Substitutions in a minibinder against a Nocardioides DUF6916 domain-containing protein

Target sequence: MTMTPIRRHMEPTYSGLRPLLGSEVTVSASVLDGGGVVPLTLEYLSDPVSWGGAMTYSLRLTGPVDARLSPGRYEVVHAACSFVLSLFPVADEVLHVHYESYLSEPV

Starting binder sequence: PSLEEQFREVVELMKSMSEKELGENADELEKRLDELKEISDRERPFLSKRFIRDFEIGYYQFKILKESGMDKKEFIDFMFFLSLL

The two are predicted to dock like this:
Amino acid sequence: MTMTPIRRHMEPTYSGLRPLLGSEVTVSASVLDGGGVVPLTLEYLSDPVSWGGAMTYSLRLTGPVDARLSPGRYEVVHAACSFVLSLFPVADEVLHVHYESYLSEPV
Amino acid sequence: PSLEEQFREVVELMKSMSEKELGENADELEKRLDELKEISDRERPFLSKRFIRDFEIGYYQFKILKESGMDKKEFIDFMFFLSLL
Repeated sequence: MTMTPIRRHMEPTYSGLRPLLGSEVTVSASVLDGGGVVPLTLEYLSDPVSWGGAMTYSLRLTGPVDARLSPGRYEVVHAACSFVLSLFPVADEVLHVHYESYLSEPV
Repeated sequence: PSLEEQFREVVELMKSMSEKELGENADELEKRLDELKEISDRERPFLSKRFIRDFEIGYYQFKILKESGMDKKEFIDFMFFLSLL
């Protein structure tokens, strides 16, 4: 019998997100869509920049074109942790939708 | 003025605001952005993909910020996005 690891809620930080790059995560679709689990891949983080007294960066994700997410705030679930991102579709390709999240944290 | 110029004017106005000022003017800014959204949707075939992308991110991120009650982190995330424009 395999025990599921305890999943910790975390604040999205650059150092916390960086080791997760390349992994698959999931979000729950809107209630109006009947609810579903949408797989996303964490693709890359931008180089961080100091702005407005914070460290700022963007995160790029991809997901399936046939389960396109609306712009919004989503709980993102990884095997080890969960966190909240605001996701914005930025490009559609043949099979994938690209999303960005614009993030900040205290320095 | 063009739609892009109108959006830029709103962006520069918002970039000049504190969190408090943005919150105090949020309903008026939302009405203005909703007007621009209607025009953007109507004129979509004549607009660049880059403008549509930037406008829609800004539009929906503003809505998220307003719905959060001007949460401080959401405000900084929004202002960061505006700085990229």

The structures and binding effects described here are computed predictions rather than laboratory measurements.

1. Problem: The starting binder is the first reference, the design to beat. What follows from changing its R to M at position 53, E to A at 74 and L to I at 84? Solution: Computed binding goes down sharply. M53 and I84 keep the contacts with target V90 and Y102, but A74 loses the salt bridge to target R73, and binder D77 no longer rests on Y102. These uncompensated losses may explain the drop.

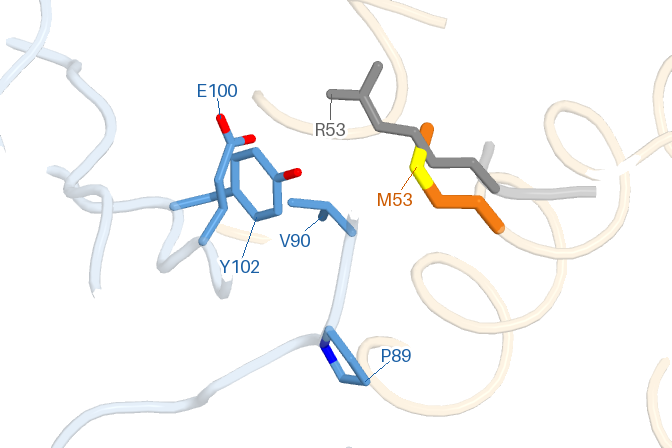
R to M at position 53 near target V90 and Y102, with the old side chain gray, the new one orange and target residues blue. Each close-up shows one of several predicted models, with close polar atoms joined by dashes; only those that persist from model to model count as bonds in the text.

2. Problem: How does the binder fare with F to M at position 81 and S to F at 83, both in helix 4? Solution: It underperforms the reference in silico. Position 81 still meets target Y102 and position 83 target W51, which binder I76 now also touches. Losing an aromatic partner for Y102 could be costly, though the bulk added at 83 may matter too.

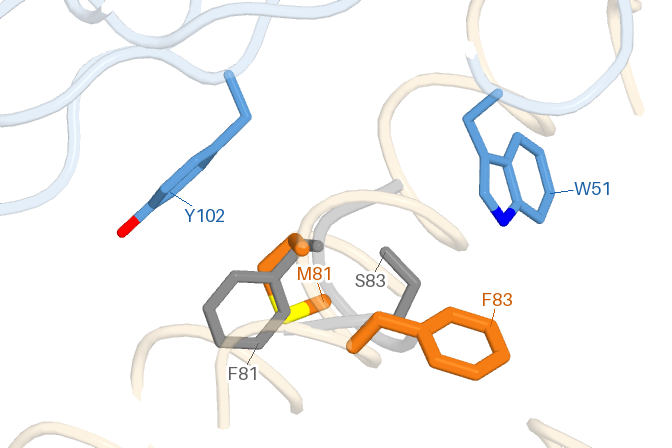
F to M at position 81 and S to F at 83, with target W51 and Y102.

3. Problem: What is the effect of I to V at position 64, D to H at 77 and L to I at 84? Solution: The set is predicted to be very harmful. H77 keeps hydrogen bonds to target S104 and adds one to the Y102 backbone, while binder K73 gains a salt bridge to target E11. However, V64 trades target G72 and F88 for R73, and I84 leaves Y102. The lost nonpolar packing may outweigh the polar gains.

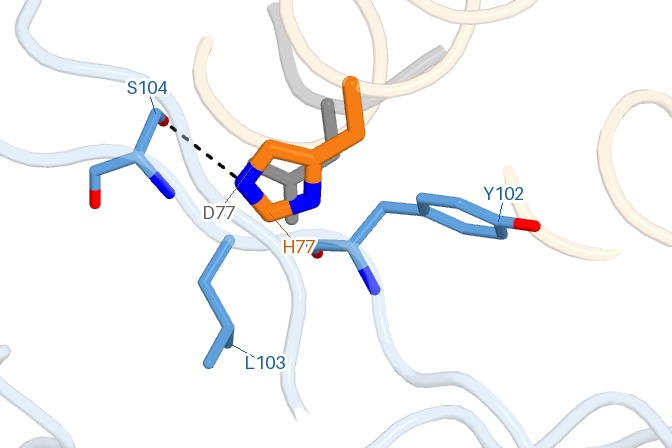
D to H at position 77, with target Y102, L103 and S104.

4. Problem: A variant carries E to K at position 74, F to E at 81 and L to I at 84. How does it compare? Solution: It is predicted to bind far more weakly. No reliable bound arrangement emerges, so the new contacts are unknown. Plausibly, K74 repels target R73, and charged E81 is a poor partner for the ring of target Y102.

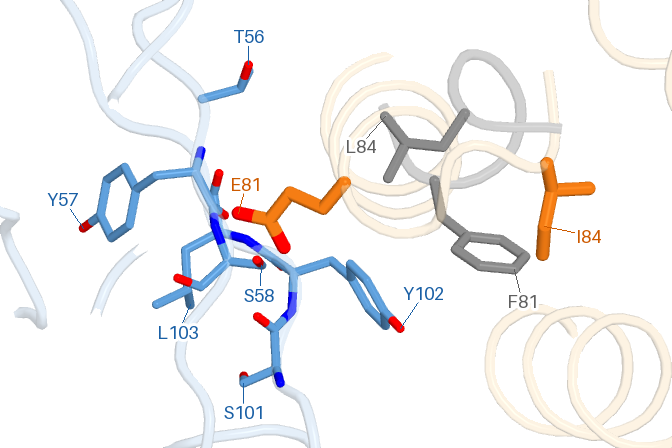
F to E at position 81 and L to I at 84, overlaid on the reference near target Y57 and Y102.

5. Problem: What happens with R to F at position 53, Y to F at 60 and F to I at 80? Solution: Computed binding falls steeply, and the binder cannot be placed with confidence. In the reference, R53 touches target V90, Y60 meets target P71 and F88, and F80 spans target T56, Y57 and Y102. A smaller, branched isoleucine may not cover that last patch, but its effect is not isolated.

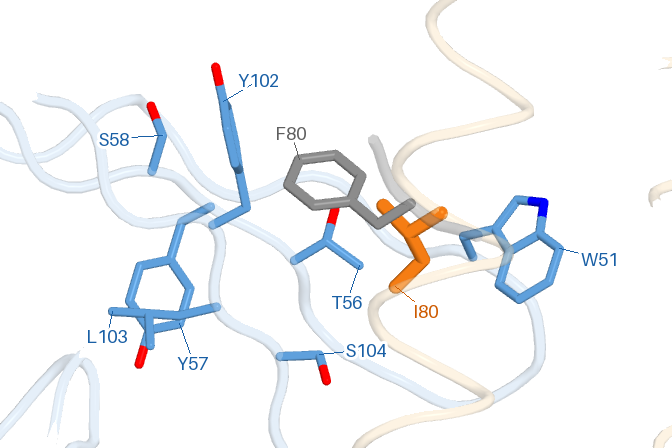
F to I at position 80, with target T56, Y57 and Y102.

6. Problem: How do K to Q at position 73 and F to I at 81 affect the design? Solution: The variant underperforms badly in silico, leaving its placement uncertain. K73 only grazes target L103 and S104 in the reference, whereas F81 lies against target Y102, making the lost ring the likelier cause.

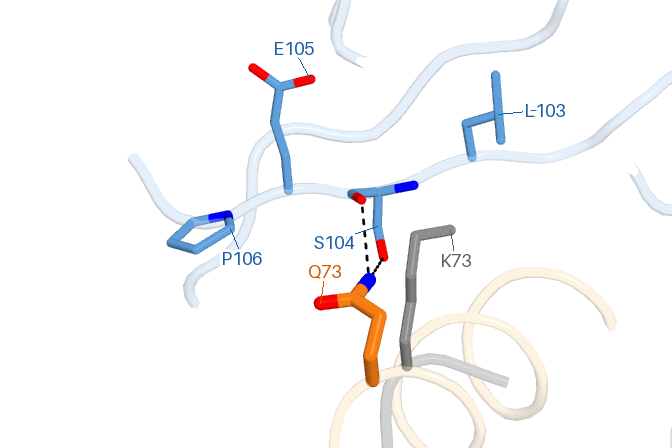
K to Q at position 73, with target L103 and S104.

7. Problem: Consider Y to L at position 60, I to H at 64 and F to W at 81. What results? Solution: Much weaker binding is predicted, with no dependable complex. Reference residues Y60 and I64, in helix 3, cover target P71, G72 and F88. Polar histidine may suit this surface poorly, and tryptophan may crowd target Y102.

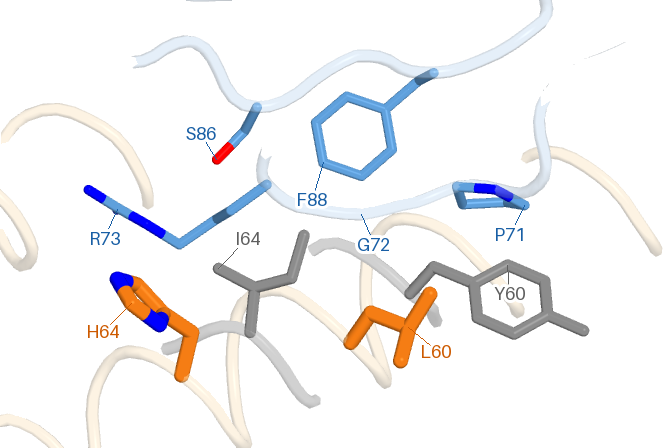
I to H at position 64 and Y to L at 60, with target P71, G72 and F88.

8. Problem: What comes of K to E at position 73 with E to M at 74? Solution: The pair is predicted to be harmless but no real improvement, so the reference stays. E73 sits near the like charge of target E11, and M74 replaces the salt bridge to target R73 with packing. That bridge appears dispensable, perhaps because arginine also offers a hydrocarbon stem to lean on.

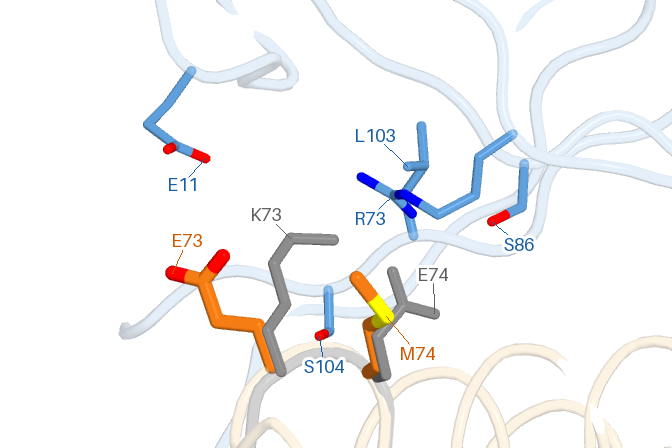
K to E at position 73 and E to M at 74, with target E11 and R73.

9. Problem: How does a variant with Q to I at position 61, M to K at 79 and F to Y at 80 perform? Solution: Computed binding goes far down, and the bound geometry is unresolved. The original residues contact target F88, W51 and the T56, Y57 and Y102 patch, respectively. Tyrosine's hydroxyl may be hard to accommodate in that patch, although any of the substitutions could contribute.

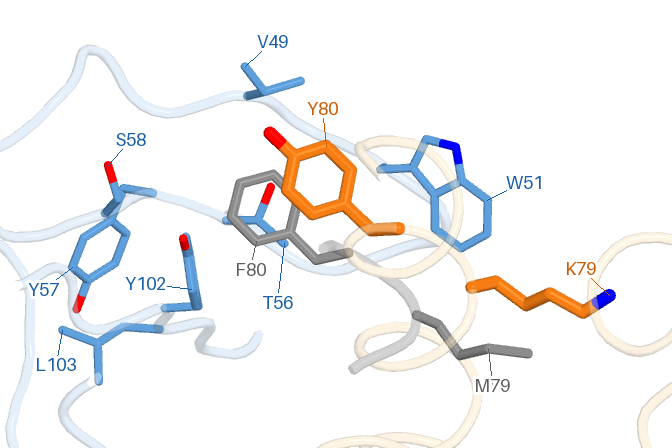
F to Y at position 80 and M to K at 79, with target W51, Y57 and Y102.

10. Problem: What about R to M at position 53 and F to M at 80? Solution: These substitutions are predicted to be strongly harmful, and no trustworthy complex is found. R53 ordinarily rests on target V90. Methionine keeps position 80 nonpolar, so the result hints that the patch around target Y57 also needs a flat ring.

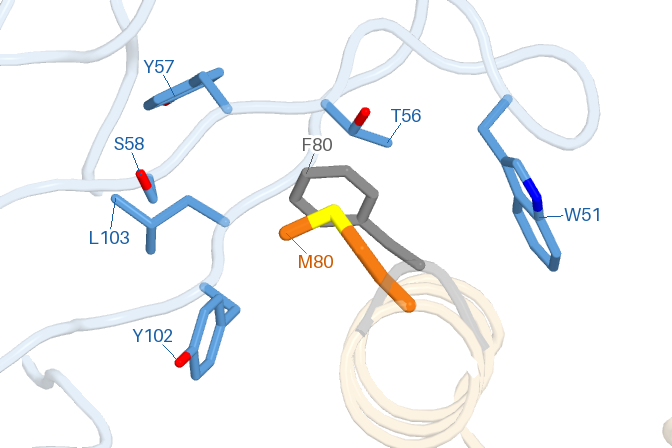
F to M at position 80, with target T56, Y57 and Y102.

11. Problem: What is the effect of K to E at position 72 and I to H at 76? Solution: The variant outperforms the reference in silico and replaces it. Neither residue at 72 contacts the target consistently, and H76 only brushes target S104, where I76 sat more firmly. Binder F80 now also reaches target W51, which may help, but the substituted residues' own contacts do not explain the gain.

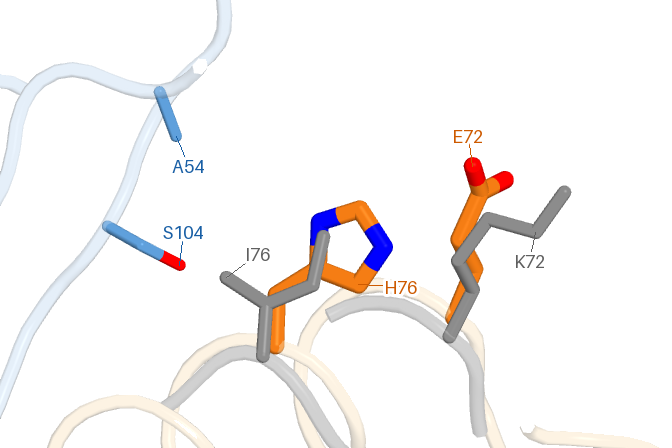
I to H at position 76 and K to E at 72, with target A54 and S104.

12. Problem: With E72 and H76 carried forward, what follows from I to V at position 57, D to L at 77 and F to A at 80? Solution: The variant is predicted to bind much more weakly and has no well-defined placement. Valine shortens a side chain that touches target F88, leucine cannot reproduce D77's side-chain hydrogen bonds to target S104, and alanine removes F80's ring. Each is a plausible loss.

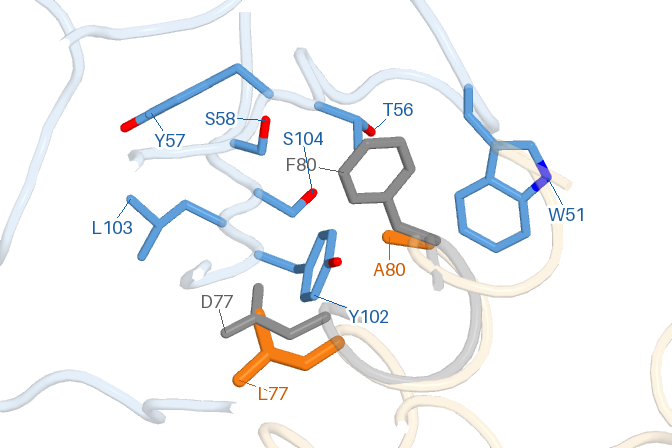
F to A at position 80 and D to L at 77, with target W51, Y102 and S104.

13. Problem: How do Y to H at position 60, K to E at 73 and F to R at 80 fare? Solution: Computed binding drops heavily, without a credible bound structure. E73 was tolerated in variant 8, so suspicion falls on histidine beside target P71 and especially on a charged arginine among target W51, Y57 and Y102.

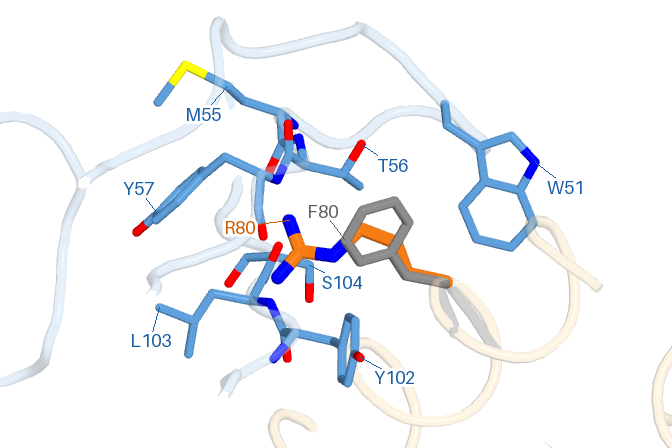
F to R at position 80, overlaid on the reference near target W51, Y57 and Y102.

14. Problem: What happens with S to N at position 18, in a loop, and M to K at 79? Solution: The variant underperforms by a wide margin in silico. Position 18 has no lasting target contact before or after, and K79 stays on target W51. Binder H76 gains contacts with target W51 and A54, including a hydrogen bond to the W51 backbone, but binder D77 and F80 both lose target Y102, and F80 also loses Y57. This suggests an unfavorable shift of helix 4.

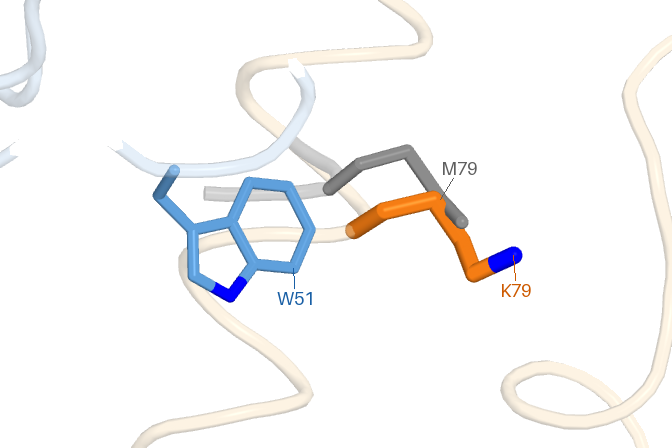
M to K at position 79, with target W51.

15. Problem: What results from E to L at position 74, H to I at 76 and M to K at 79? Solution: The variant is predicted to bind far more tightly and becomes the reference. L74 lies against target R73 in place of the salt bridge, I76 restores packing against target S104, and K79 retains target W51. Better nonpolar packing may be responsible, though no substitution earns the credit alone. K79 also appears in variant 14, so it does not decide the outcome by itself.

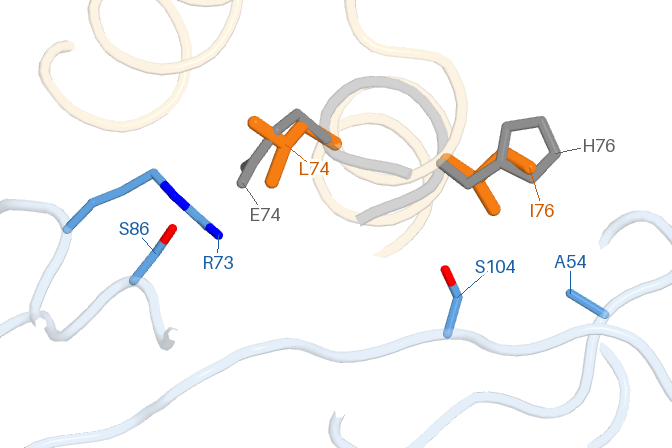
E to L at position 74 and H to I at 76, with target R73 and S104.

16. Problem: Starting from E72, L74, I76 and K79, what do R to L at position 53, D to F at 77 and F to Y at 80 do? Solution: They are predicted to be highly harmful, and the complex cannot be modelled reliably. Besides altering the partner of target V90, they remove the carboxylate that bonds to target S104 and add a hydroxyl at 80, either of which could unsettle helix 4.

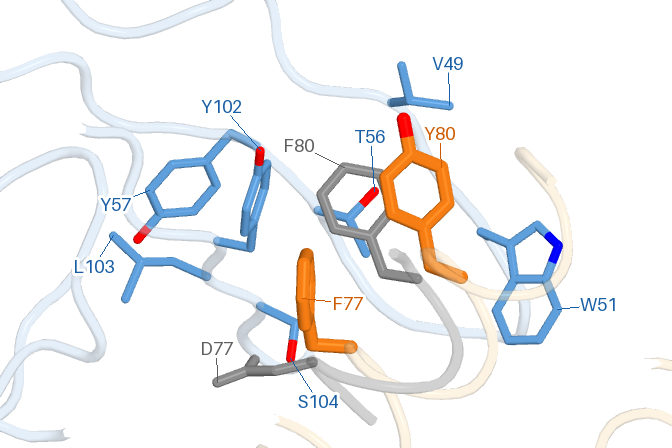
F to Y at position 80 and D to F at 77, with target Y57, Y102 and S104.

The best design is variant 15, which far outperforms the start in silico and has a confidently predicted interface. Its net substitutions are K to E at position 72, E to L at 74 and M to K at 79.

Final binder sequence: PSLEEQFREVVELMKSMSEKELGENADELEKRLDELKEISDRERPFLSKRFIRDFEIGYYQFKILKESGMDEKLFIDFKFFLSLL

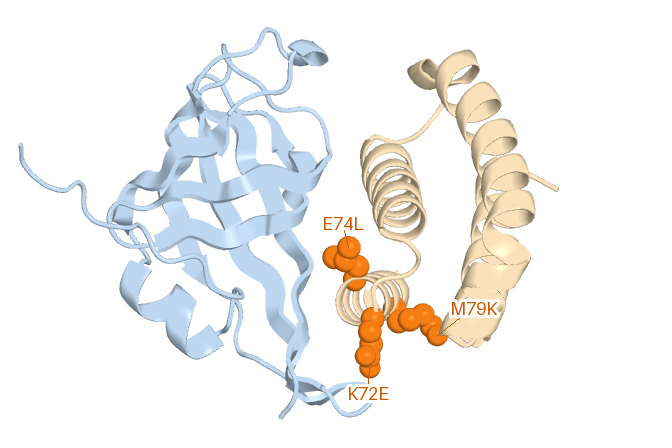
The whole final complex, with the target pale blue, the binder pale orange and side chains that differ from the start as orange spheres.

The predictions favor a binder that covers the target's exposed aromatic residues with helices 3 and 4. In helix 4, that means phenylalanine at 80 against target W51, T56, Y57 and Y102, phenylalanine at 81 and leucine at 84 against Y102, and aspartate at 77 to hydrogen-bond with target S104. The favored combination also has aliphatic L74 and I76 on target R73 and S104, with long K79 and small S83 beside W51. In helix 3, I57, Y60, Q61 and I64 surround target F88, while R53 rests on target V90.

The predictions argue most consistently against replacing binder F80, and also against replacing R53, Y60, I64, D77, F81 or L84, although each was changed only alongside other substitutions. They also disfavor gaining polar contacts at the expense of packing on target Y102.